The target is O-acetyl-ADP-ribose deacetylase.

Target sequence: MSKIQIDLGDITRLDCDAIVNAANKTLLGGGGVDGAIHRAAGHELLNECRTLGGCNTGEAKITKGYKLKAKYVIHTVGPIYSGKDSDATNLANCYKNSLDLAKKYDVHSIAFPAISTGVYHYPLEDATKIAIATVDTWLKNNSDYDMTIIYSCFDTKTYNMYKAYLKL

Starting minibinder sequence: QDYDRYSPDDMERATEELGRAILRARRRGLRSPDDRRLYELATAALEAWTPREFAARVRETRRLLRRMSR

Predicted complex (target, then binder):
Amino acid sequence: MSKIQIDLGDITRLDCDAIVNAANKTLLGGGGVDGAIHRAAGHELLNECRTLGGCNTGEAKITKGYKLKAKYVIHTVGPIYSGKDSDATNLANCYKNSLDLAKKYDVHSIAFPAISTGVYHYPLEDATKIAIATVDTWLKNNSDYDMTIIYSCFDTKTYNMYKAYLKL
Amino acid sequence: QDYDRYSPDDMERATEELGRAILRARRRGLRSPDDRRLYELATAALEAWTPREFAARVRETRRLLRRMSR
């Protein structure tokens, strides 16, 4: 039976099968959650990322978790917010493609940060609605697969936004 | 090559700076040539596909920011 949770805290400490990294196209590290994940996983994560050849917006790639509690890191590249309709499509694809990869690798618990809401400036409420709708649609379309979804929120503003839309 | 010398802290600092540059330009409505150029450079850096392009656009963004602070 699939389950949805909200976590207020540090995604790098979660003991789940996979955590999602809000990455840039190079996959070679960055600010925010990306920097935190690389610091916690250790330098071997960067070495594996160098072999992946980058990642396009809306796409996802998977690596080992190394020193993280999580078995895997799923790296996905959200849109830089521009107000174009393609931004919403690209953001939705981050969630969908990450979940598809997670299923492929037998992942049954996955934690998502609030993709694109940091240095990429996606408006928080709009991004939250897209995340929840996309994940709900995926769970509906994969109802025979048990997946625990953890929305990992770094701050109370994000946590309260997710809580409001998830009715938890 | 220069990109491969970026520490995790260097990558974090560059990324944060690019994000602030985008926000500054957007808050000012993209009305001046400098704000439009700042937005273009910082966005291009964050959209870079290769380490070389990322590093080049970061350097250009930093140079423009220094000129704007004079």

Nothing here comes from measurement; every structure and every effect on binding is a computed prediction.

Does T43S/E47P leave the predicted binding of the starting design, our template, unchanged?

Result: No, predicted binding goes down sharply. In the template's second helix, E47 forms a salt bridge with target K25 and rests against target I80, which T43 only grazes. The mutant has no reliable pose. Proline lacks the amide hydrogen that helical bonding uses and may distort the backbone here, though its effect cannot be separated from that of T43S.

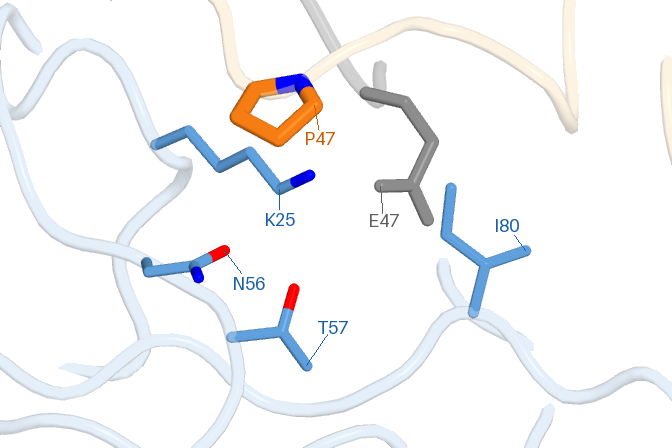
E47P beside target K25 and I80, with the old side chain in gray, the new one in orange and target residues in blue. The close-ups each come from a single predicted structure, whose polar contacts are dashed; the text follows the consensus of the predictions, so the two can differ.

Is predicted binding impaired by Y3F/T15I?

Result: Yes, severely. Binder Y3 lies in a loop with no lasting target contact, while T15, in the first helix, sits against target G31 and V119. The mutant cannot be placed with confidence. T15I is the likelier cause, since it trades a hydroxyl for extra bulk beside the backbone of a glycine-rich target loop.

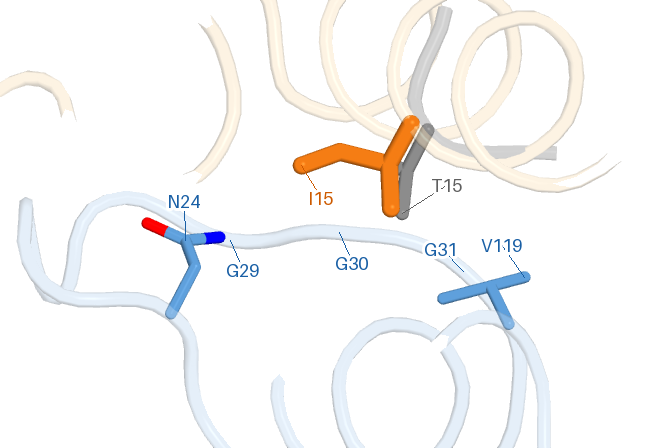
T15I with target G29, G30, G31 and V119.

Assume L23A/R26P is introduced. Is binding predicted to drop?

Result: Yes, it is predicted to drop. Both changes are in the first helix. Alanine keeps leucine's contact with target H121, but proline loses arginine's light touch on target Y81 and H121. New contacts, from binder E16 to target G31 and from binder T43 to target I80, do not compensate. Proline may be straining the helix.

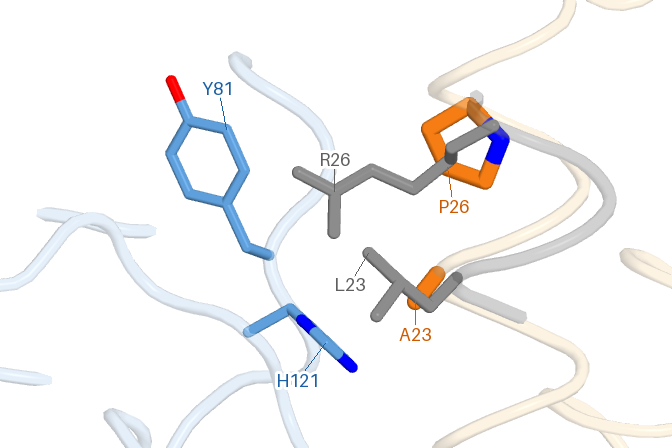
L23A/R26P with target Y81 and H121.

Would I22R/L46H be expected to disrupt binding?

Result: Yes, modelled binding is badly disrupted. In the template, I22 of the first helix leans on target H121, and L46 of the second lies against target I80 and Y120. No dependable pose emerges for the mutant. Charged or polar groups probably suit these nonpolar contacts poorly, although either change could be responsible.

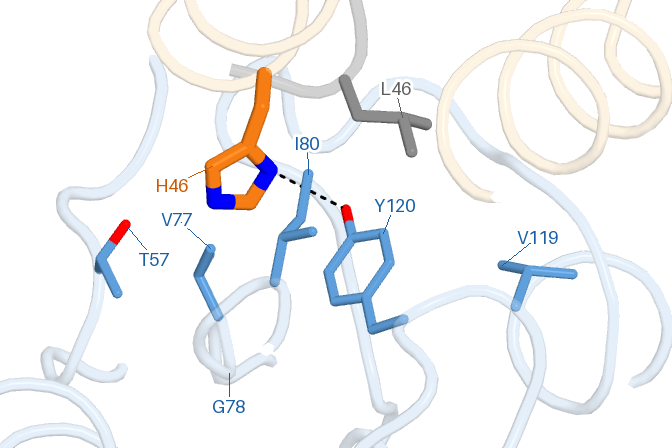
Binder change L46H with target I80, V119 and Y120.

If I22L/L23S is introduced, what happens to predicted binding?

Result: It stays about the same, and the template is kept. Binder L22 meets target H121 as isoleucine does, while the smaller S23 only brushes it. Binder E12 also picks up a contact with target G30. A large side chain at position 23 therefore seems dispensable, at least with leucine beside it.

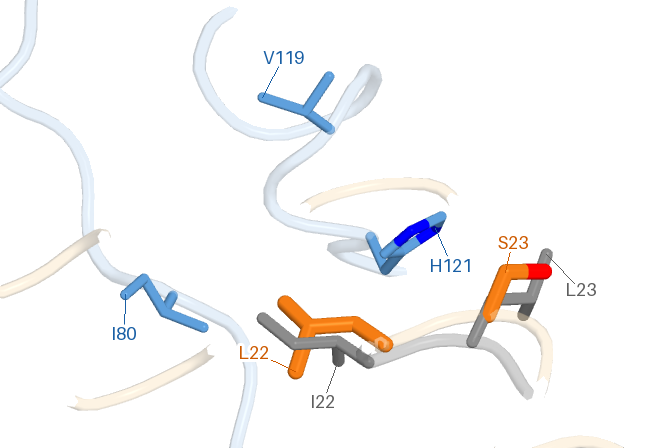
I22L/L23S with target I80, V119 and H121.

Does Y39S/L46V leave predicted binding unchanged?

Result: No, it falls steeply. On the binder's second helix, Y39 only skims target Y81 and S82, whereas L46 sits on target I80 and Y120. The mutant's placement is uncertain. Valine is nonpolar but shorter than leucine and may fail to reach this patch; losing the tyrosine ring could also matter.

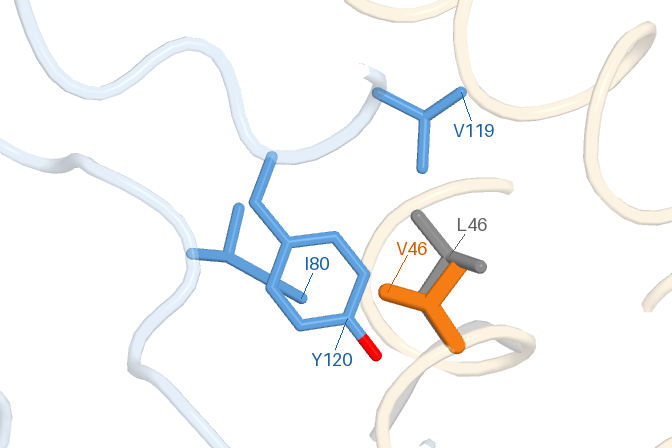
Binder change L46V with target I80, V119 and Y120.

Is modelled binding impaired by E16Y/R26F?

Result: Yes, greatly. Both first-helix residues make only glancing contacts in the template, E16 with target G31, G32 and V119, and R26 with target Y81 and H121. With aromatic rings replacing these flexible, charged side chains, no trustworthy pose is found. Such faint contacts do not explain so large a loss.

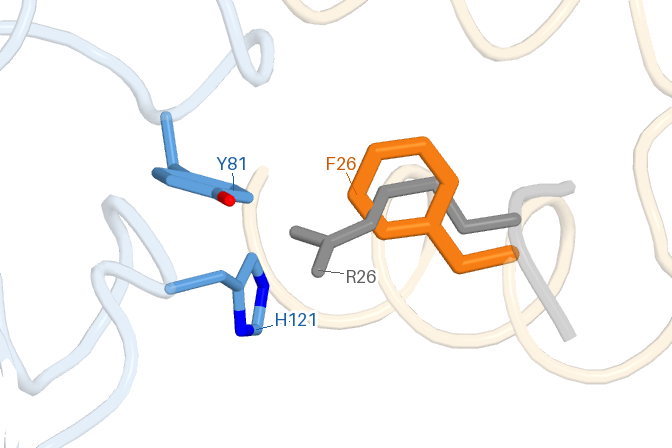
R26F with target Y81 and H121.

Assume R26N/E47S is introduced. Is binding predicted to drop?

Result: Yes, it is predicted to drop a long way. Both side chains become shorter, and the mutant has no well-defined pose. Serine cannot reproduce the salt bridge from binder E47 to target K25 and offers less surface to target I80. Asparagine may likewise fall short of target Y81, so lost reach is plausible at both sites.

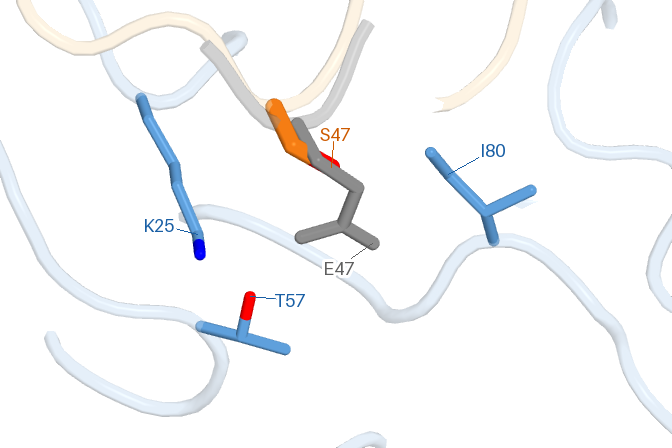
E47S with target K25, T57 and I80.

Would E12D/A48E be expected to disrupt binding?

Result: No, it greatly enhances predicted binding, and this mutant becomes the template. In the first helix, E12 lies against target G31 and forms a salt bridge with target R39; the shorter D12 instead hydrogen-bonds to the backbone of target G32. In a binder loop, A48 grazes target K25 and T26, and E48 grazes only T26.

Other contacts rearrange. Binder I22 moves from target H121 to target I80, which binder T43 now also engages. Binder L46 trades target I80 for V119, and binder T15 leaves target G31. The gain may reflect this wider adjustment, and neither change can be credited alone.

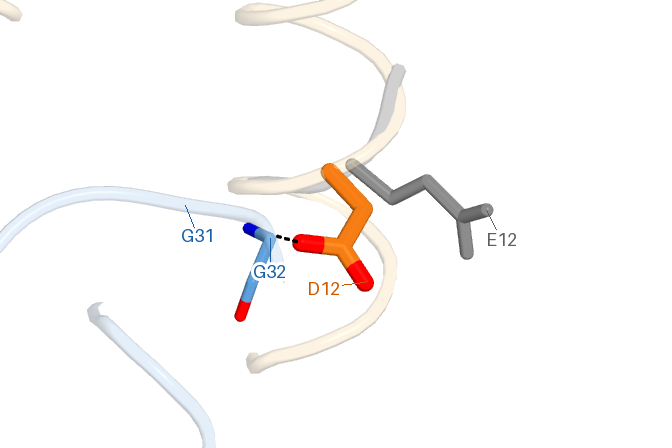
E12D with target G31 and G32.

If E47D/T50Q is introduced, what happens to predicted binding?

Result: It decreases sharply. In the current template, E47 lies against target K25 and I80, and its backbone hydrogen-bonds to that of K25. D47 still touches K25 and forms a salt bridge with it, but loses the backbone bond and I80. In the binder loop, Q50 gives up threonine's faint contacts with target T26 and L28.

The binder shifts, parting its L46 from target V119 and its W49 from target T26 and L28. Pairing with the lysine's charge seems insufficient to make up for these losses.

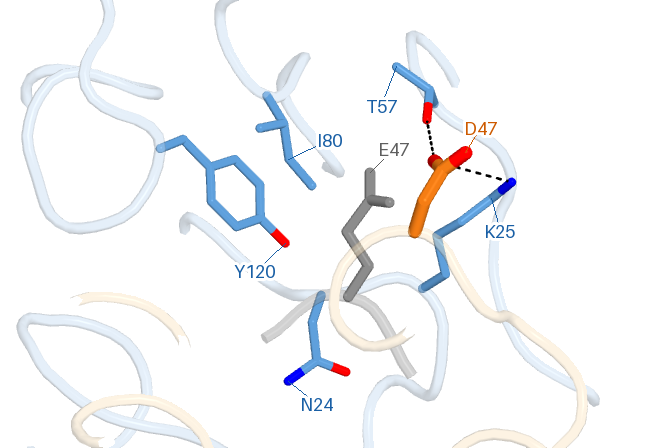
E47D with target K25, I80 and Y120.

Does R26F/W49Q leave predicted binding unchanged?

Result: No, it goes far down. Template R26 now hydrogen-bonds to the backbone of target Y81. Phenylalanine lies against target Y81 and S82, but its ring cannot donate that bond. In the binder loop, W49 covers target L28, G29 and G30 and makes a backbone hydrogen bond to target T26, whereas Q49 merely brushes T26. The binder changes position, and either loss may contribute.

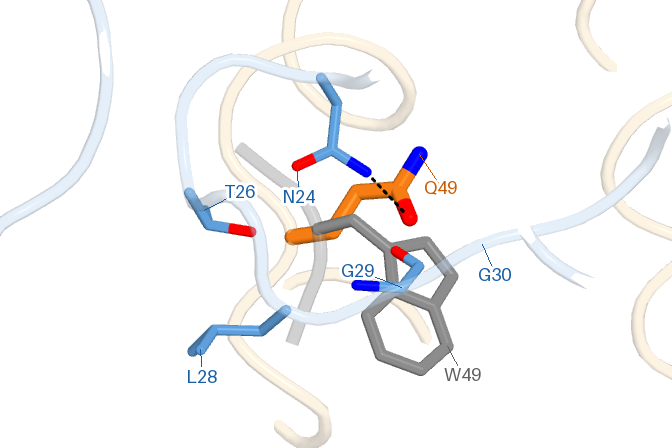
W49Q with target T26, L28, G29 and G30.

Is computed binding impaired by E47K/W49Y?

Result: Yes, heavily. Lysine puts a positive charge where binder E47 meets target K25 and I80, which may repel the target's lysine. Tyrosine offers a smaller ring than tryptophan to target L28, G29 and G30. The mutant yields no reliable pose, so these explanations remain tentative.

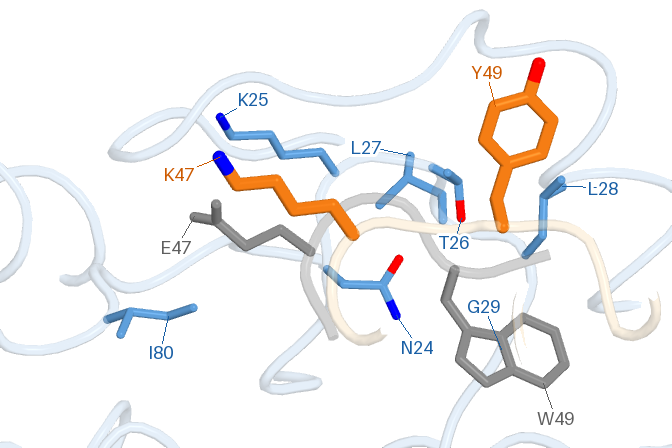
E47K/W49Y with target K25, T26, L28 and I80.

Assume P8D/D12F is introduced. Is binding predicted to drop?

Result: Yes, a large drop is predicted. Early in the template's first helix, P8 rests on target R39 and D12 bonds to the backbone of target G32. The mutant cannot be positioned with any certainty. Phenylalanine cannot replace aspartate's hydrogen bond and may crowd the glycine-rich loop, and any attraction between binder D8 and target R39 appears too little to rescue it.

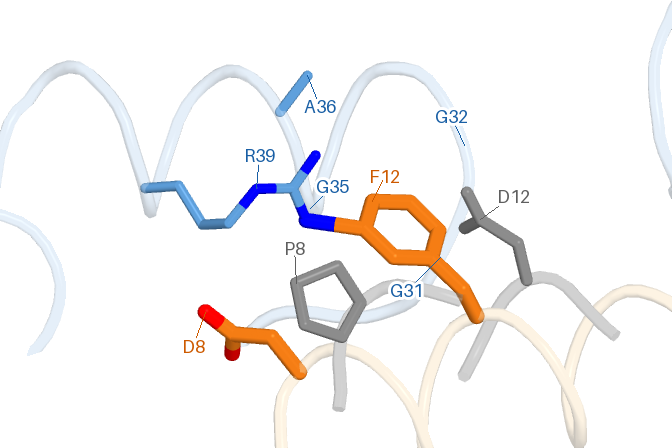
P8D/D12F with target G31, G32 and R39.

Would E16Y/R26K be expected to disrupt binding?

Result: Yes, predicted binding is strongly disrupted. Binder E16 sits against target V119, which Y16 hardly reaches. K26 keeps the hydrogen bond to the backbone of target Y81 but loses arginine's broader contact with that residue. These modest differences only partly explain the result. Both mutants containing E16Y fare badly, but both also replace R26.

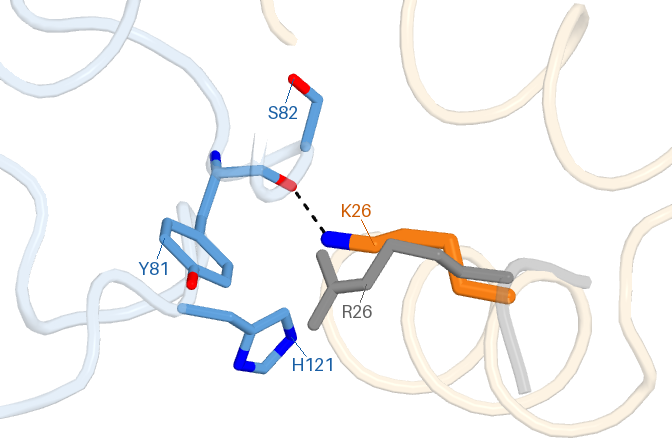
R26K with target Y81, S82 and H121.

If I22E/R26K is introduced, what happens to predicted binding?

Result: It decreases greatly. Template I22 rests on target I80, and R26 holds the neighboring target Y81. No convincing pose is found for the mutant. A carboxylate would probably be costly against nonpolar I80, but R26K also appears in the preceding mutant and may share the blame.

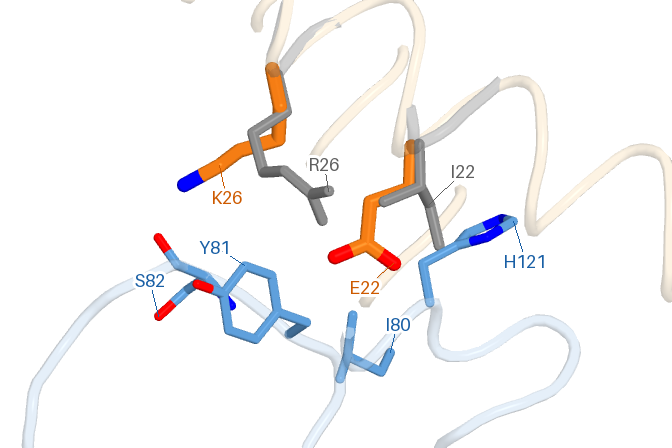
I22E/R26K with target I80, Y81 and H121.

Does E47L/W49S leave predicted binding unchanged?

Result: No, it goes up, and this mutant becomes the template. Binder L47 keeps the backbone-to-backbone bond with target K25 and the contacts with target K25 and I80, and it adds target Y120. S49 gives up tryptophan's bond to target T26 and its cover of target L28, G29 and G30, only skimming target N24 and T26.

A reasonable inference is that leucine suits the target's nonpolar I80 and Y120 patch well enough to offset those losses. In this pairing, neither the charge at 47 nor the ring at 49 is required.

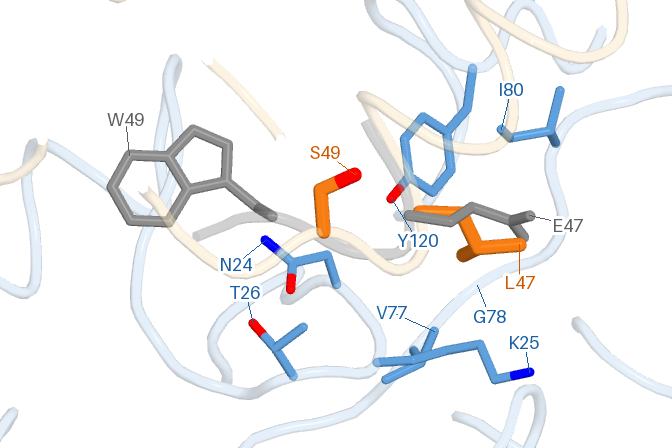
E47L/W49S with target K25, T26, I80 and Y120.

Is predicted binding impaired by P8L/D12E?

Result: Not at all; it is enhanced, and this mutant becomes the template. Where P8 touches target R39, L8 reaches H38 and L46 in the target's helices. Restoring glutamate at binder position 12 exchanges the bond to target G32 for contacts with target G30 and G31 and a salt bridge with target R39.

Nearby, binder M11 moves from target G30 to L28 and G29, binder T15 moves from target V119 to G30, and binder L46 loses target V119. The two changes may cooperate, with leucine adding nonpolar contact as glutamate takes over the arginine.

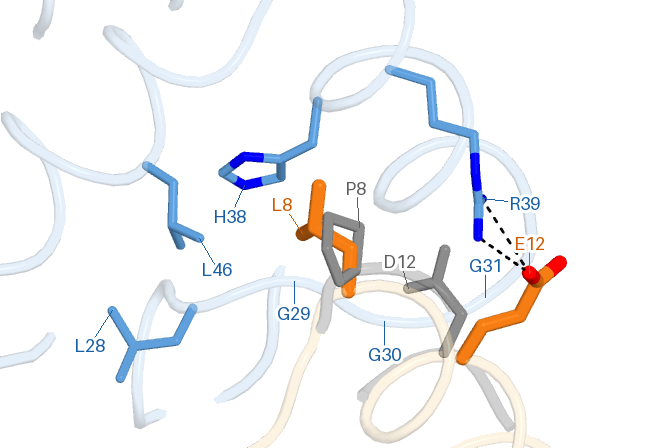
P8L/D12E with target G30, G31, H38, R39 and L46.

Assume L8I/R26E is introduced. Is binding predicted to drop?

Result: Yes, it is predicted to drop steeply. The mutant has no dependable pose. Isoleucine branches closer to the backbone than leucine and may fit target H38 and L46 less well. Glutamate reverses the charge of binder R26 and cannot donate its hydrogen bond to the backbone of target Y81. That is the more drastic change, but neither is tested alone.

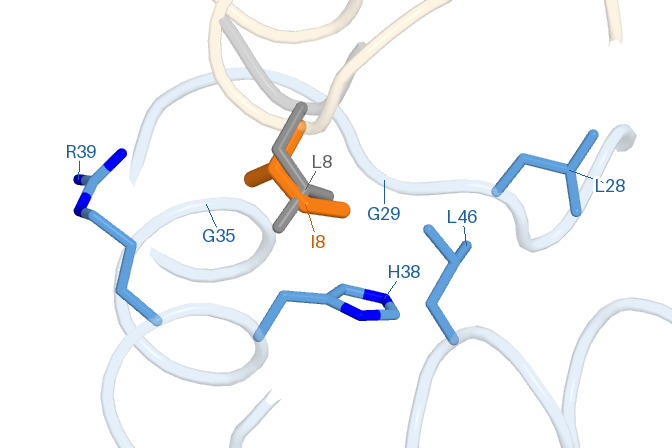
L8I with target H38, R39 and L46.

The best design overall is the template reached with P8L/D12E, predicted to bind far better than the start and with a confidently modelled interface. It carries P8L/E47L/A48E/W49S, with position 12 back at its original glutamate.

Final sequence: QDYDRYSLDDMERATEELGRAILRARRRGLRSPDDRRLYELATAALLESTPREFAARVRETRRLLRRMSR

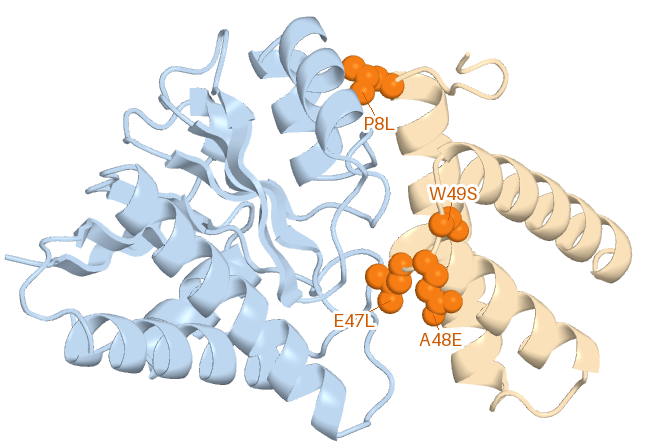
The whole final complex, with the target in pale blue, the binder in pale orange and the side chains of P8L/E47L/A48E/W49S as orange spheres.

The predictions favor a binder that surrounds target I80 with largely nonpolar side chains. Binder L46 and L47 cover target I80 and Y120, supported at I80 by binder I22 and T43, while the backbone of binder L46 bonds to that of target K25. Target H121 meets binder I22, L23 and the backbone of G19. At binder position 26, arginine is favored for its hydrogen bond to the backbone of target Y81; every mutant replacing it fares worse, though always with a second change.

Along the target's glycine-rich loop, the predictions favor keeping binder T15, which bonds to the backbone of target G31, and an acidic residue at binder position 12. Glutamate there joins binder D9 in pairing with target R39, and goes well with leucine at binder position 8 against target H38 and L46. Binder M11, P51 and F54, never varied, add nonpolar contacts around target T26, L28 and G29.

The predictions argue against proline at binder position 26 or 47, charge at 22, a shorter or polar side chain at 46, a short or positive one at 47, and aromatic rings at 12 or 16. Because all changes come in pairs, each of these single-position preferences is an inference.